The target is a phosphopantetheine-binding protein from Paenibacillus, or possibly one domain of it. Its site is a largely acidic stretch of helix and adjoining loop, interspersed with hydrophobic side chains. The binder is an antibody Fv.

Target sequence: MAVGVELEDLVQIVTSVLKTEEMPIDELHEDTDLRNYNLSSITAVELIVAVEERYDIIVPEDDLMIENVNTIHKLRQLISKYMTD

Starting binder: VH: EVQLVESGGGLVQPGGSLRLSCAASGFTFSDYRMHWVRQAPGKGLEWVASIFPGFGRTSYADSVKGRFTISADTSKNTAYLQMNSLRAEDTAVYYCARLRRQSGSYWGQGTLVTVSS VL: DIQMTQSPSSLSASVGDRVTITCRASQSIRFYLAWYQQKPGKAPKLLIYSASTLQSGVPSRFSGSRSGTDFTLTISSLQPEDFATYYCQQLYSNSYTFGQGTKVEIK

Predicted starting complex, target first:
């Protein structure tokens, strides 16, 4: 079964980790700056760990930077980089 | 609430086969890696195998490779451990577990497998 | 496979004692380490995840720390219900290995 990285799934992960589930879903799109929605150095680590577990990947330490995950677009790119099989 | 219920344990002769089941509930089964962990009487915990049901990705401890097969049926929210070519050293309580890097790791009650002639 | 070397294998202690248990990973596992408590006849119970984060419902006398590949579980003031066996587990690689365990017994 091919598994894509769908916007809906990423939005669910992001809202759960950043505790923004009360925010309208339509405010979270590919280019939304997540730093405006509780992304911090601490929650960026939590977000990366959640993504690693959900997509069964390991993100190298060199890529564990908030600027690599501060939008859903970047988060998808990070996931796709390590999910190739 | 998350529940994991193992079944299928019992007495089996060396060289025999047994299939363990782990019925899961309270979470989206396909999204979490499931594990089998065993504990021989009086001994420590030994990780045996895992599966990520949504991707079908598996891994095994060296001690069981080629003899044990982990699988999952997402329509039944159930993980399985097929154990073949059983040896006396496979005697243990077998736990099913959902183990996480973050909060929310859960264990079943365990099922006893005894391999003895 | 990543080896987890846990020490000591057993210790004796009195109620009120500070207890320290260590785990060393054979390579970097970042902070992907869990600590479990197990009592006879029971499944393990999660105490600490992500090396230092306390699981909900676990008393604050339990704490975890990391220095490189060295991880420590500390019980600041041992209570009667804390006499059990403790295990570390790495969740970094796909081999998910446990330490050998530490039995904490009444002195």
């Amino acid at each position: 079964m091919a598994v894509g990285v769908e916007l809906e799934d990423l939005v669910q992960i992001v809202t759960s980790v950043l505790k923004t589930e009360e925010m309208p879903i339509d405010e979270l799109h590919e280019d939304t700056d997540l730093r405006n929605y509780n992304l911090s150095s601490i929650t960026a680590v939590e977000l990366i760990v959640a993504v690693e577990e959900r997509y069964d990947i390991i993100v190298p330490e060199d890529d564990l930077m908030i600027e690599n995950v501060n939008t859903i677009h970047k988060l998808r790119q990070l996931i796709s980089k390590y999910m190739t099989d | 609430e998350v529940q994991l219920v193992e079944s299928g344990g019992g007495l089996v002769q060396p060289g025999g086969s047994l299939r363990l089941s782990c019925a899961a509930s309270g979470f989206t089964f396909s999204d979490y890696r499931m594990h089998w962990v065993r504990q021989a009487p009086g001994k420590g915990l030994e990780w045996v195998a895992s599966i990520f049901p949504g991707f079908g990705r598996t891994s095994y401890a060296d001690s069981v490779k080629g003899r044990f097969t982990i699988s999952a049926d997402t329509s039944k929210n159930t993980a399985y451990l097929q154990m073949n070519s059983l040896r006396a050293e496979d005697t243990a309580v077998y736990y099913c577990a959902r183990l996480r890097r973050q909060s929310g790791s859960y264990w079943g009650q365990g099922t006893l497998v005894t391999v003895s002639s | 496979d990543i080896q987890m070397t846990q020490s000591p294998s057993s210790l004796s202690a009195s109620v009120g004692d500070r207890v320290t248990i260590t785990c060393r990973a054979s390579q970097s596992i970042r902070f992907y380490l869990a600590w479990y408590q197990q009592k006879p006849g029971k499944a393990p119970k999660l105490l600490i995840y992500s090396a230092s984060t306390l699981q909900s419902g676990v008393p604050s006398r339990f704490s975890g720390s990391r220095s490189g590949t060295d991880f420590t579980l500390t019980i600041s003031s041992l209570q009667p219900e804390d006499f059990a066996t403790y295990y570390c587990q790495q969740l970094y690689s796909n081999s998910y290995t446990f330490g050998q365990g530490t039995k904490v017994e009444i002195k």

Numbering is sequential along each chain. Binder residues are labelled heavy or light, and all others belong to the target. Structures and the effects of substitutions are computed, not measured. Each mutant is built on, and compared with, the best design so far, called the reference.

The first mutant has F to L at heavy position 52 and R to S at heavy position 100. The phenylalanine, in CDR-H2, lies against target R54 and D56, and the arginine, in CDR-H3, forms a salt bridge with E53. Introduced into the reference, the pair produces a large predicted loss in binding. No reliable complex is obtained. Losing either the aromatic face or the charge pair could be responsible.

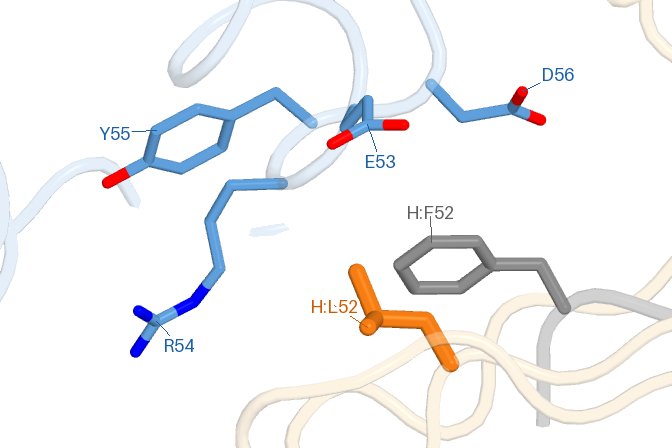
F to L at heavy position 52 near target E53, R54, Y55 and D56, with the old side chain gray, the new one orange and target residues blue. These views use one predicted model apiece and draw its polar contacts as dashes; the text follows the consensus of the predictions, so the two can differ.

Next come F to R at heavy position 55 and Q to I at heavy position 102. The ring contacts target V3, Y55 and D56, while the glutamine rests on V49 and hydrogen-bonds to the E46 backbone. Applied to this binder, the substitutions yield a much looser predicted interaction, with no dependable placement. Isoleucine cannot make that hydrogen bond, and arginine may sit poorly near target R54.

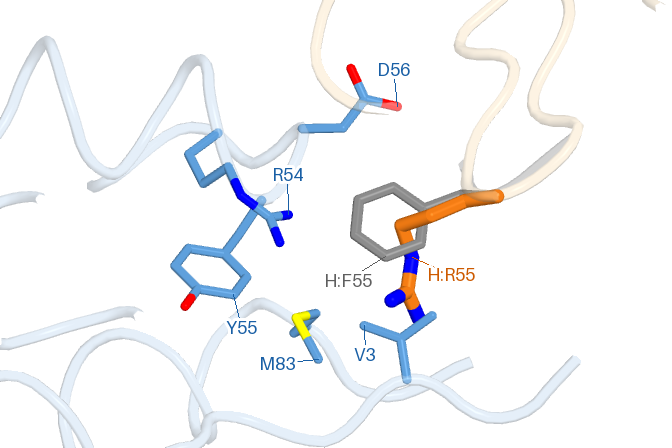
F to R at heavy position 55, overlaid on the reference pose, with target V3, R54, Y55 and D56.

R to Q at heavy position 33 is paired with G to D at heavy position 54. The arginine forms a salt bridge with target D56, and the glycine grazes V3. Against the reference, predicted binding is weaker. The glutamine scarcely reaches D56, although the aspartate pairs with R54 and heavy R100 adds contact with E53. The new salt bridge may not repay the lost one, particularly as the binder becomes more negative beside an acidic surface.

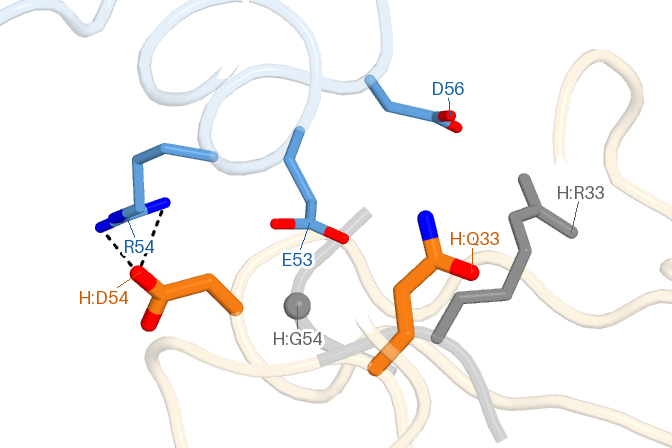
R to Q at heavy position 33 and G to D at heavy position 54, with target E53, R54 and D56.

Another mutant combines F to V at heavy position 52, which contacts target R54 and D56, with R to G at light position 30. This CDR-L1 arginine pairs with E52 and hydrogen-bonds to the V59 backbone. In the reference background, the combination produces a large computed loss in binding. The binder cannot be placed with confidence, plausibly because both chains give up an anchor.

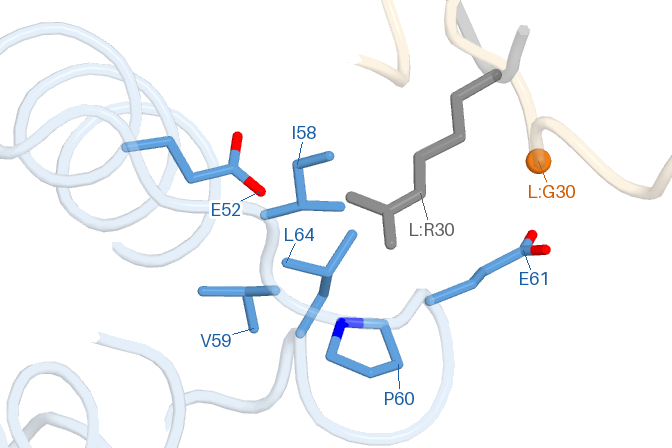
R to G at light position 30, with target E52, V59 and E61.

A triple mutant carries F to L at heavy position 55, R to H at heavy position 101 and R to E at light position 30. The ring meets target V3, Y55 and D56, and both arginines pair with E52. Heavy R101 also lies along V49 and E53, with a backbone hydrogen bond to E53. The mutant is modelled as a far looser binder, without a trustworthy pose. Target E52 would lose both cationic partners and face a like charge, a likely cause.

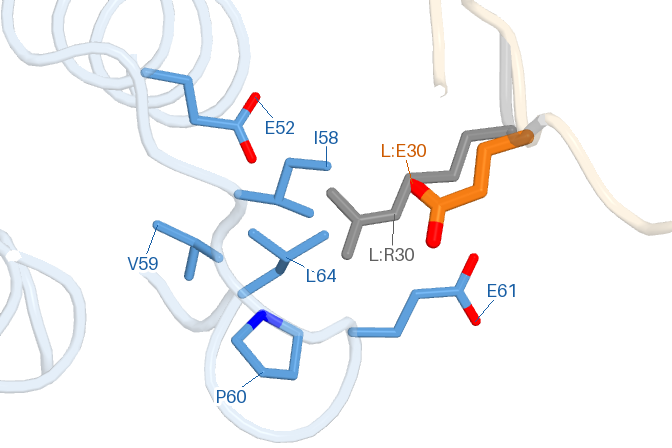
R to E at light position 30, overlaid on the reference pose, with target E52, V59 and E61.

F to N at heavy position 55 is tested with Y to F at light position 92. The former ring covers target V3, Y55 and D56, and the CDR-L3 tyrosine only brushes I58. Relative to the reference, computed binding is stronger, and both substitutions carry forward. The asparagine hydrogen-bonds to D56, heavy R57 gains a hydrogen bond to T84, and light F92 remains marginal. A smaller residue at heavy 55 may let CDR-H2 settle better, though its effect is not isolated.

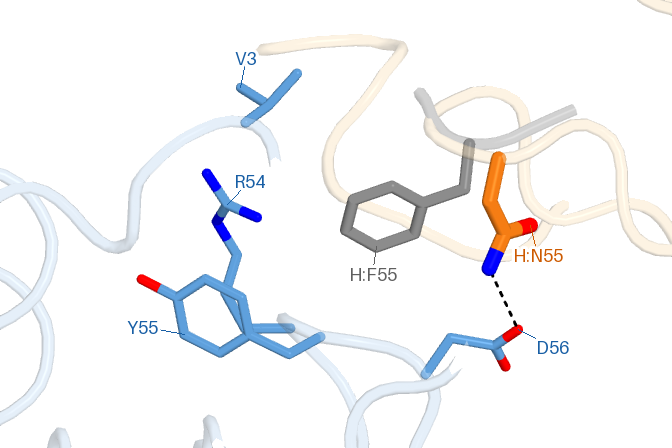
F to N at heavy position 55, with target V3, R54, Y55 and D56.

The next substitutions are Q to K at heavy position 102 and R to W at light position 30. The glutamine engages target E46 and V49, and the arginine contacts E52, V59 and now E61. Together they produce a large predicted loss in binding, leaving the complex ill-defined. Tryptophan cannot form the E52 salt bridge, and a positive charge placed elsewhere apparently does not compensate.

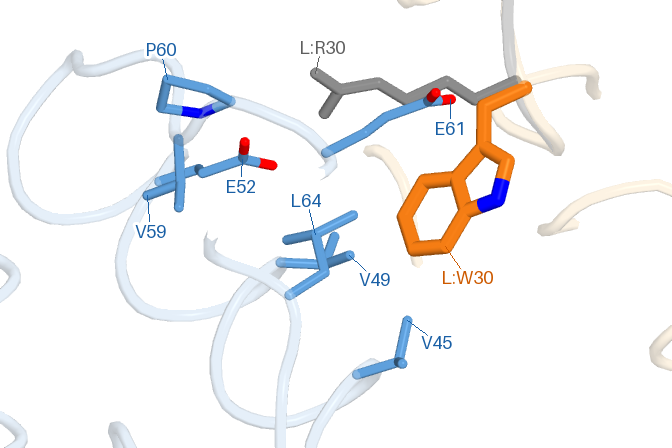
R to W at light position 30, overlaid on the reference pose, with target E52, V59, E61 and L64.

N to F at heavy position 55 is combined with R to L at heavy position 101 and N to W at light position 94. The heavy asparagine bonds to target D56, the arginine spans V49, E52 and E53, and the light asparagine has no consistent partner. The result is a much looser predicted binder with no credible pose. The starting design accommodates heavy F55, so suspicion falls more on the other substitutions, especially the leucine, which cannot pair with E52.

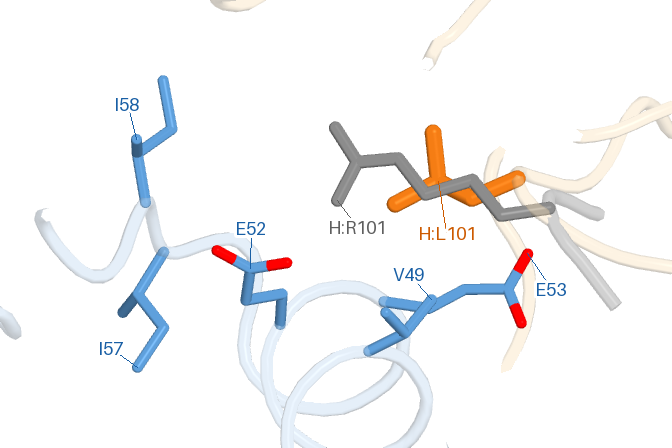
R to L at heavy position 101, with target V49, E52 and E53.

D to W at heavy position 31 accompanies F to W at light position 31. The CDR-H1 aspartate forms a salt bridge with target R54, and the phenylalanine sits against V45 and V49. Compared with the reference, predicted binding is stronger, and this mutant takes its place. Heavy W31 spreads over D9, Q12, I13 and R54, while light W31 keeps V45 and exchanges V49 for L64. The larger rings probably bury enough surface to outweigh the lost salt bridge, but their shares cannot be separated.

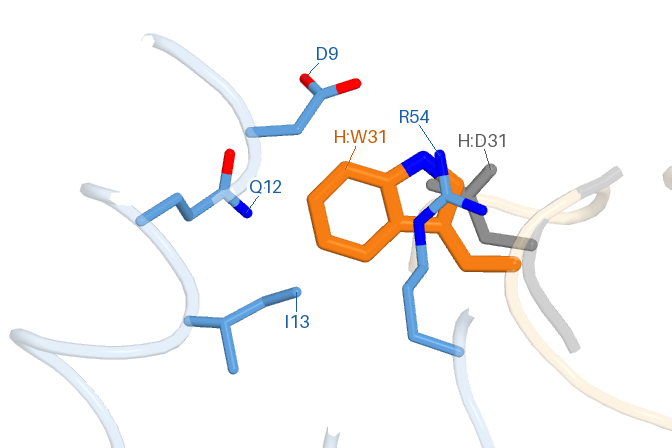
D to W at heavy position 31, with target D9, Q12, I13 and R54.

A further mutant has F to Y at heavy position 52, N to A at heavy position 55 and Q to E at light position 55. The ring lies on target R54 and D56, the asparagine bonds to D56, and the glutamine makes no lasting contact. Introduced into the reference, the set produces a predicted gain in binding and is retained. The tyrosine hydrogen-bonds to the side chain and backbone of R54 and contacts R54, Y55 and D56. The alanine just skims M1, V3 and D85, and light E55 stays out of contact. Heavy Y32 and R100 gain packing with E53, and heavy R57 trades its bond to the D56 backbone for packing against that residue. The tyrosine hydroxyl is the likeliest contributor, and the asparagine's hydrogen bond appears dispensable.

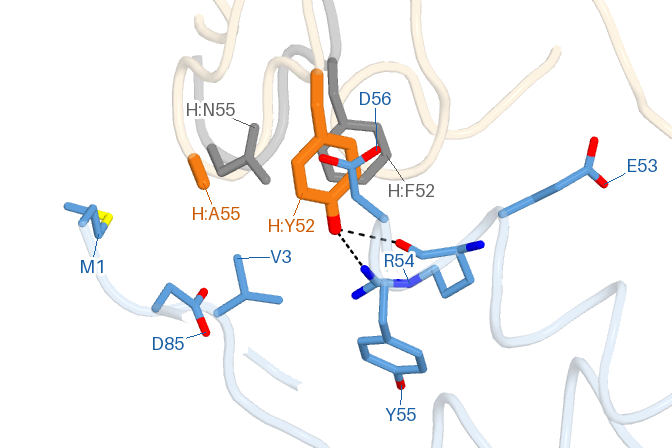
F to Y at heavy position 52 and N to A at heavy position 55, with target M1, V3, R54, Y55, D56 and D85.

Y to W at heavy position 52 is joined by R to Q at heavy position 101. The tyrosine engages target R54, Y55 and D56, and the arginine V49, E52 and E53. Applied to this binder, they yield a far looser computed interaction, with no settled arrangement. Tryptophan lacks the hydroxyl and glutamine lacks the charge, and either deficit could matter.

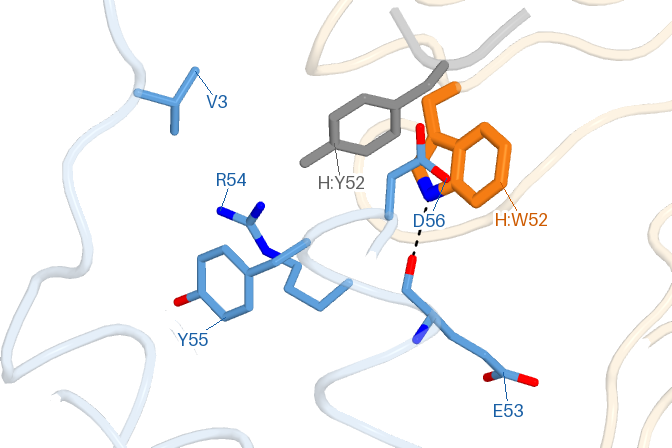
Y to W at heavy position 52, with target R54, Y55 and D56.

G to A at heavy position 54 is coupled with F to T at light position 92. The glycine lightly touches target M1 and V3, and the phenylalanine by now rests against I58. Against the reference, modelled binding is weaker. The alanine's contacts match the glycine's, but the threonine loses I58. Light S93 picks up I58 and heavy Q102 reaches A50, while heavy Y32 leaves E53. The ring may cover I58 better than serine does, or the loop may prefer glycine, which the contacts would not reveal.

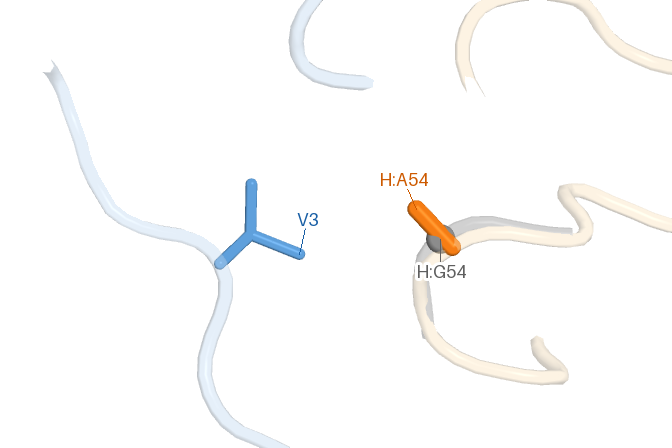
G to A at heavy position 54, with target V3.

R to H at heavy position 57 is made alongside R to F at light position 30. The heavy arginine pairs with target D56 and hydrogen-bonds to T84, and the light one contacts E52, V59 and E61. In the reference, these substitutions produce a large predicted loss in binding and an uncertain pose. Histidine is mostly neutral and phenylalanine is nonpolar, so two salt bridges are presumably forfeited.

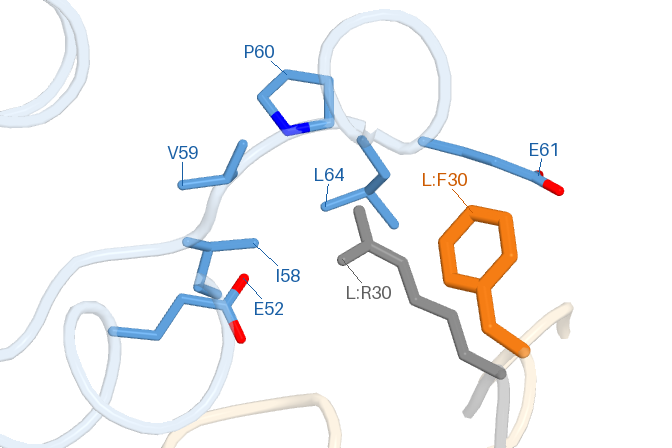
R to F at light position 30, with target E52, V59 and E61.

Y to T at heavy position 32 is combined with R to Y at heavy position 101. The tyrosine leans on target E53, as does the arginine, which also meets V49 and E52. The mutant is expected to bind much more loosely, and no convincing complex emerges. As with the histidine, leucine and glutamine tried at heavy 101, a missing positive charge fits the result.

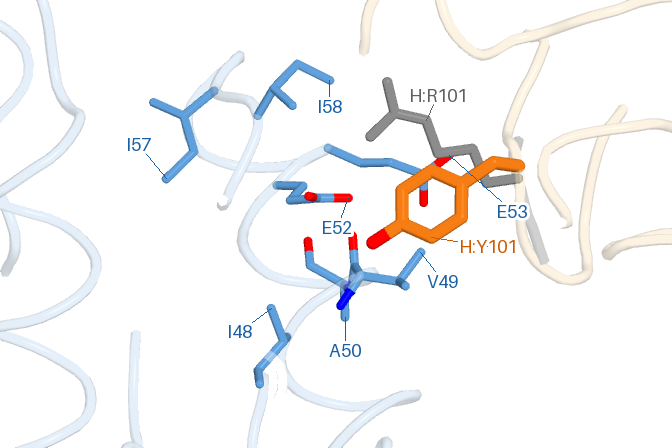
R to Y at heavy position 101, overlaid on the reference pose, with target V49, E52 and E53.

R to Y at heavy position 33 is paired with W to V at light position 31. The arginine forms a salt bridge with target D56, and the tryptophan covers V45 and L64. Relative to the reference, predicted binding is far weaker, and the binder's placement is unreliable. Tyrosine cannot supply the charge, and valine is probably too small to span the hydrophobic patch.

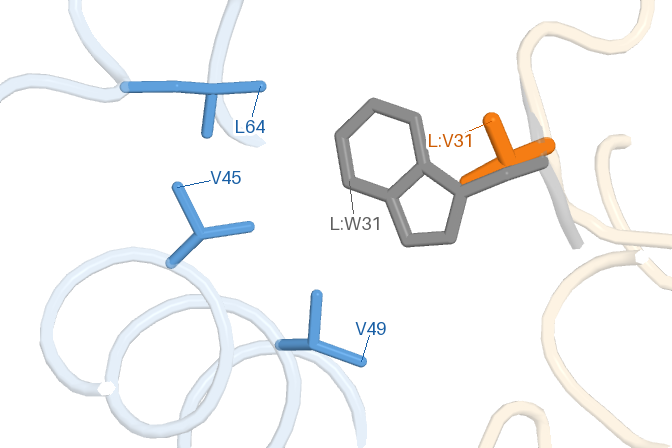
W to V at light position 31, with target V45, V49 and L64.

The best design overall is therefore the reference that acquired heavy Y52. It differs from the start by heavy W31, Y52 and A55 and light W31, E55 and F92, and its confidently modelled interface is predicted to bind far more strongly.

Final binder: VH: EVQLVESGGGLVQPGGSLRLSCAASGFTFSWYRMHWVRQAPGKGLEWVASIYPGAGRTSYADSVKGRFTISADTSKNTAYLQMNSLRAEDTAVYYCARLRRQSGSYWGQGTLVTVSS VL: DIQMTQSPSSLSASVGDRVTITCRASQSIRWYLAWYQQKPGKAPKLLIYSASTLESGVPSRFSGSRSGTDFTLTISSLQPEDFATYYCQQLFSNSYTFGQGTKVEIK

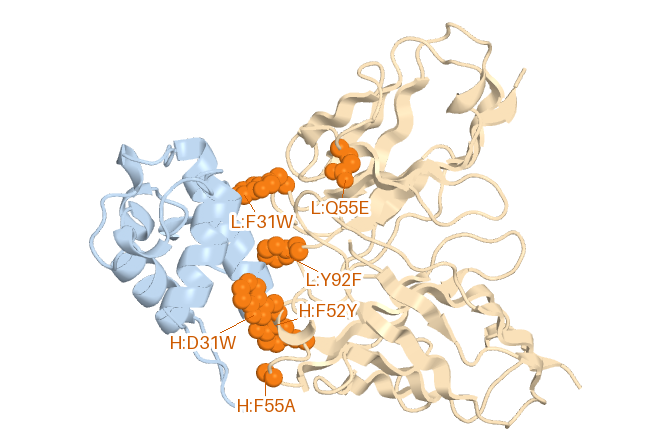
The whole final complex, with the target pale blue, the binder pale orange and side chains that differ from the start as orange spheres.

The predictions favor arginines facing the target's acidic residues: heavy R101 and light R30 at E52, heavy R100 at E53, and heavy R33 and R57 at D56. Every mutant lacking one fares worse, although each carries other substitutions too. Around this charged core they favor aromatic rings, with heavy W31 across I13 and R54, light W31 on V45 and L64, light F92 on I58, and heavy Y52 hydrogen-bonding to R54. Light Y32 and heavy Q102 retain hydrogen bonds on either side of their contacts with V49. Small residues appear to suit heavy 54 (glycine) and 55 (alanine or asparagine), whereas light E55 has no evident role. The predictions argue against neutralizing or reversing the arginines, shrinking the interface rings at heavy 52 or light 31 and 92, or replacing heavy Q102.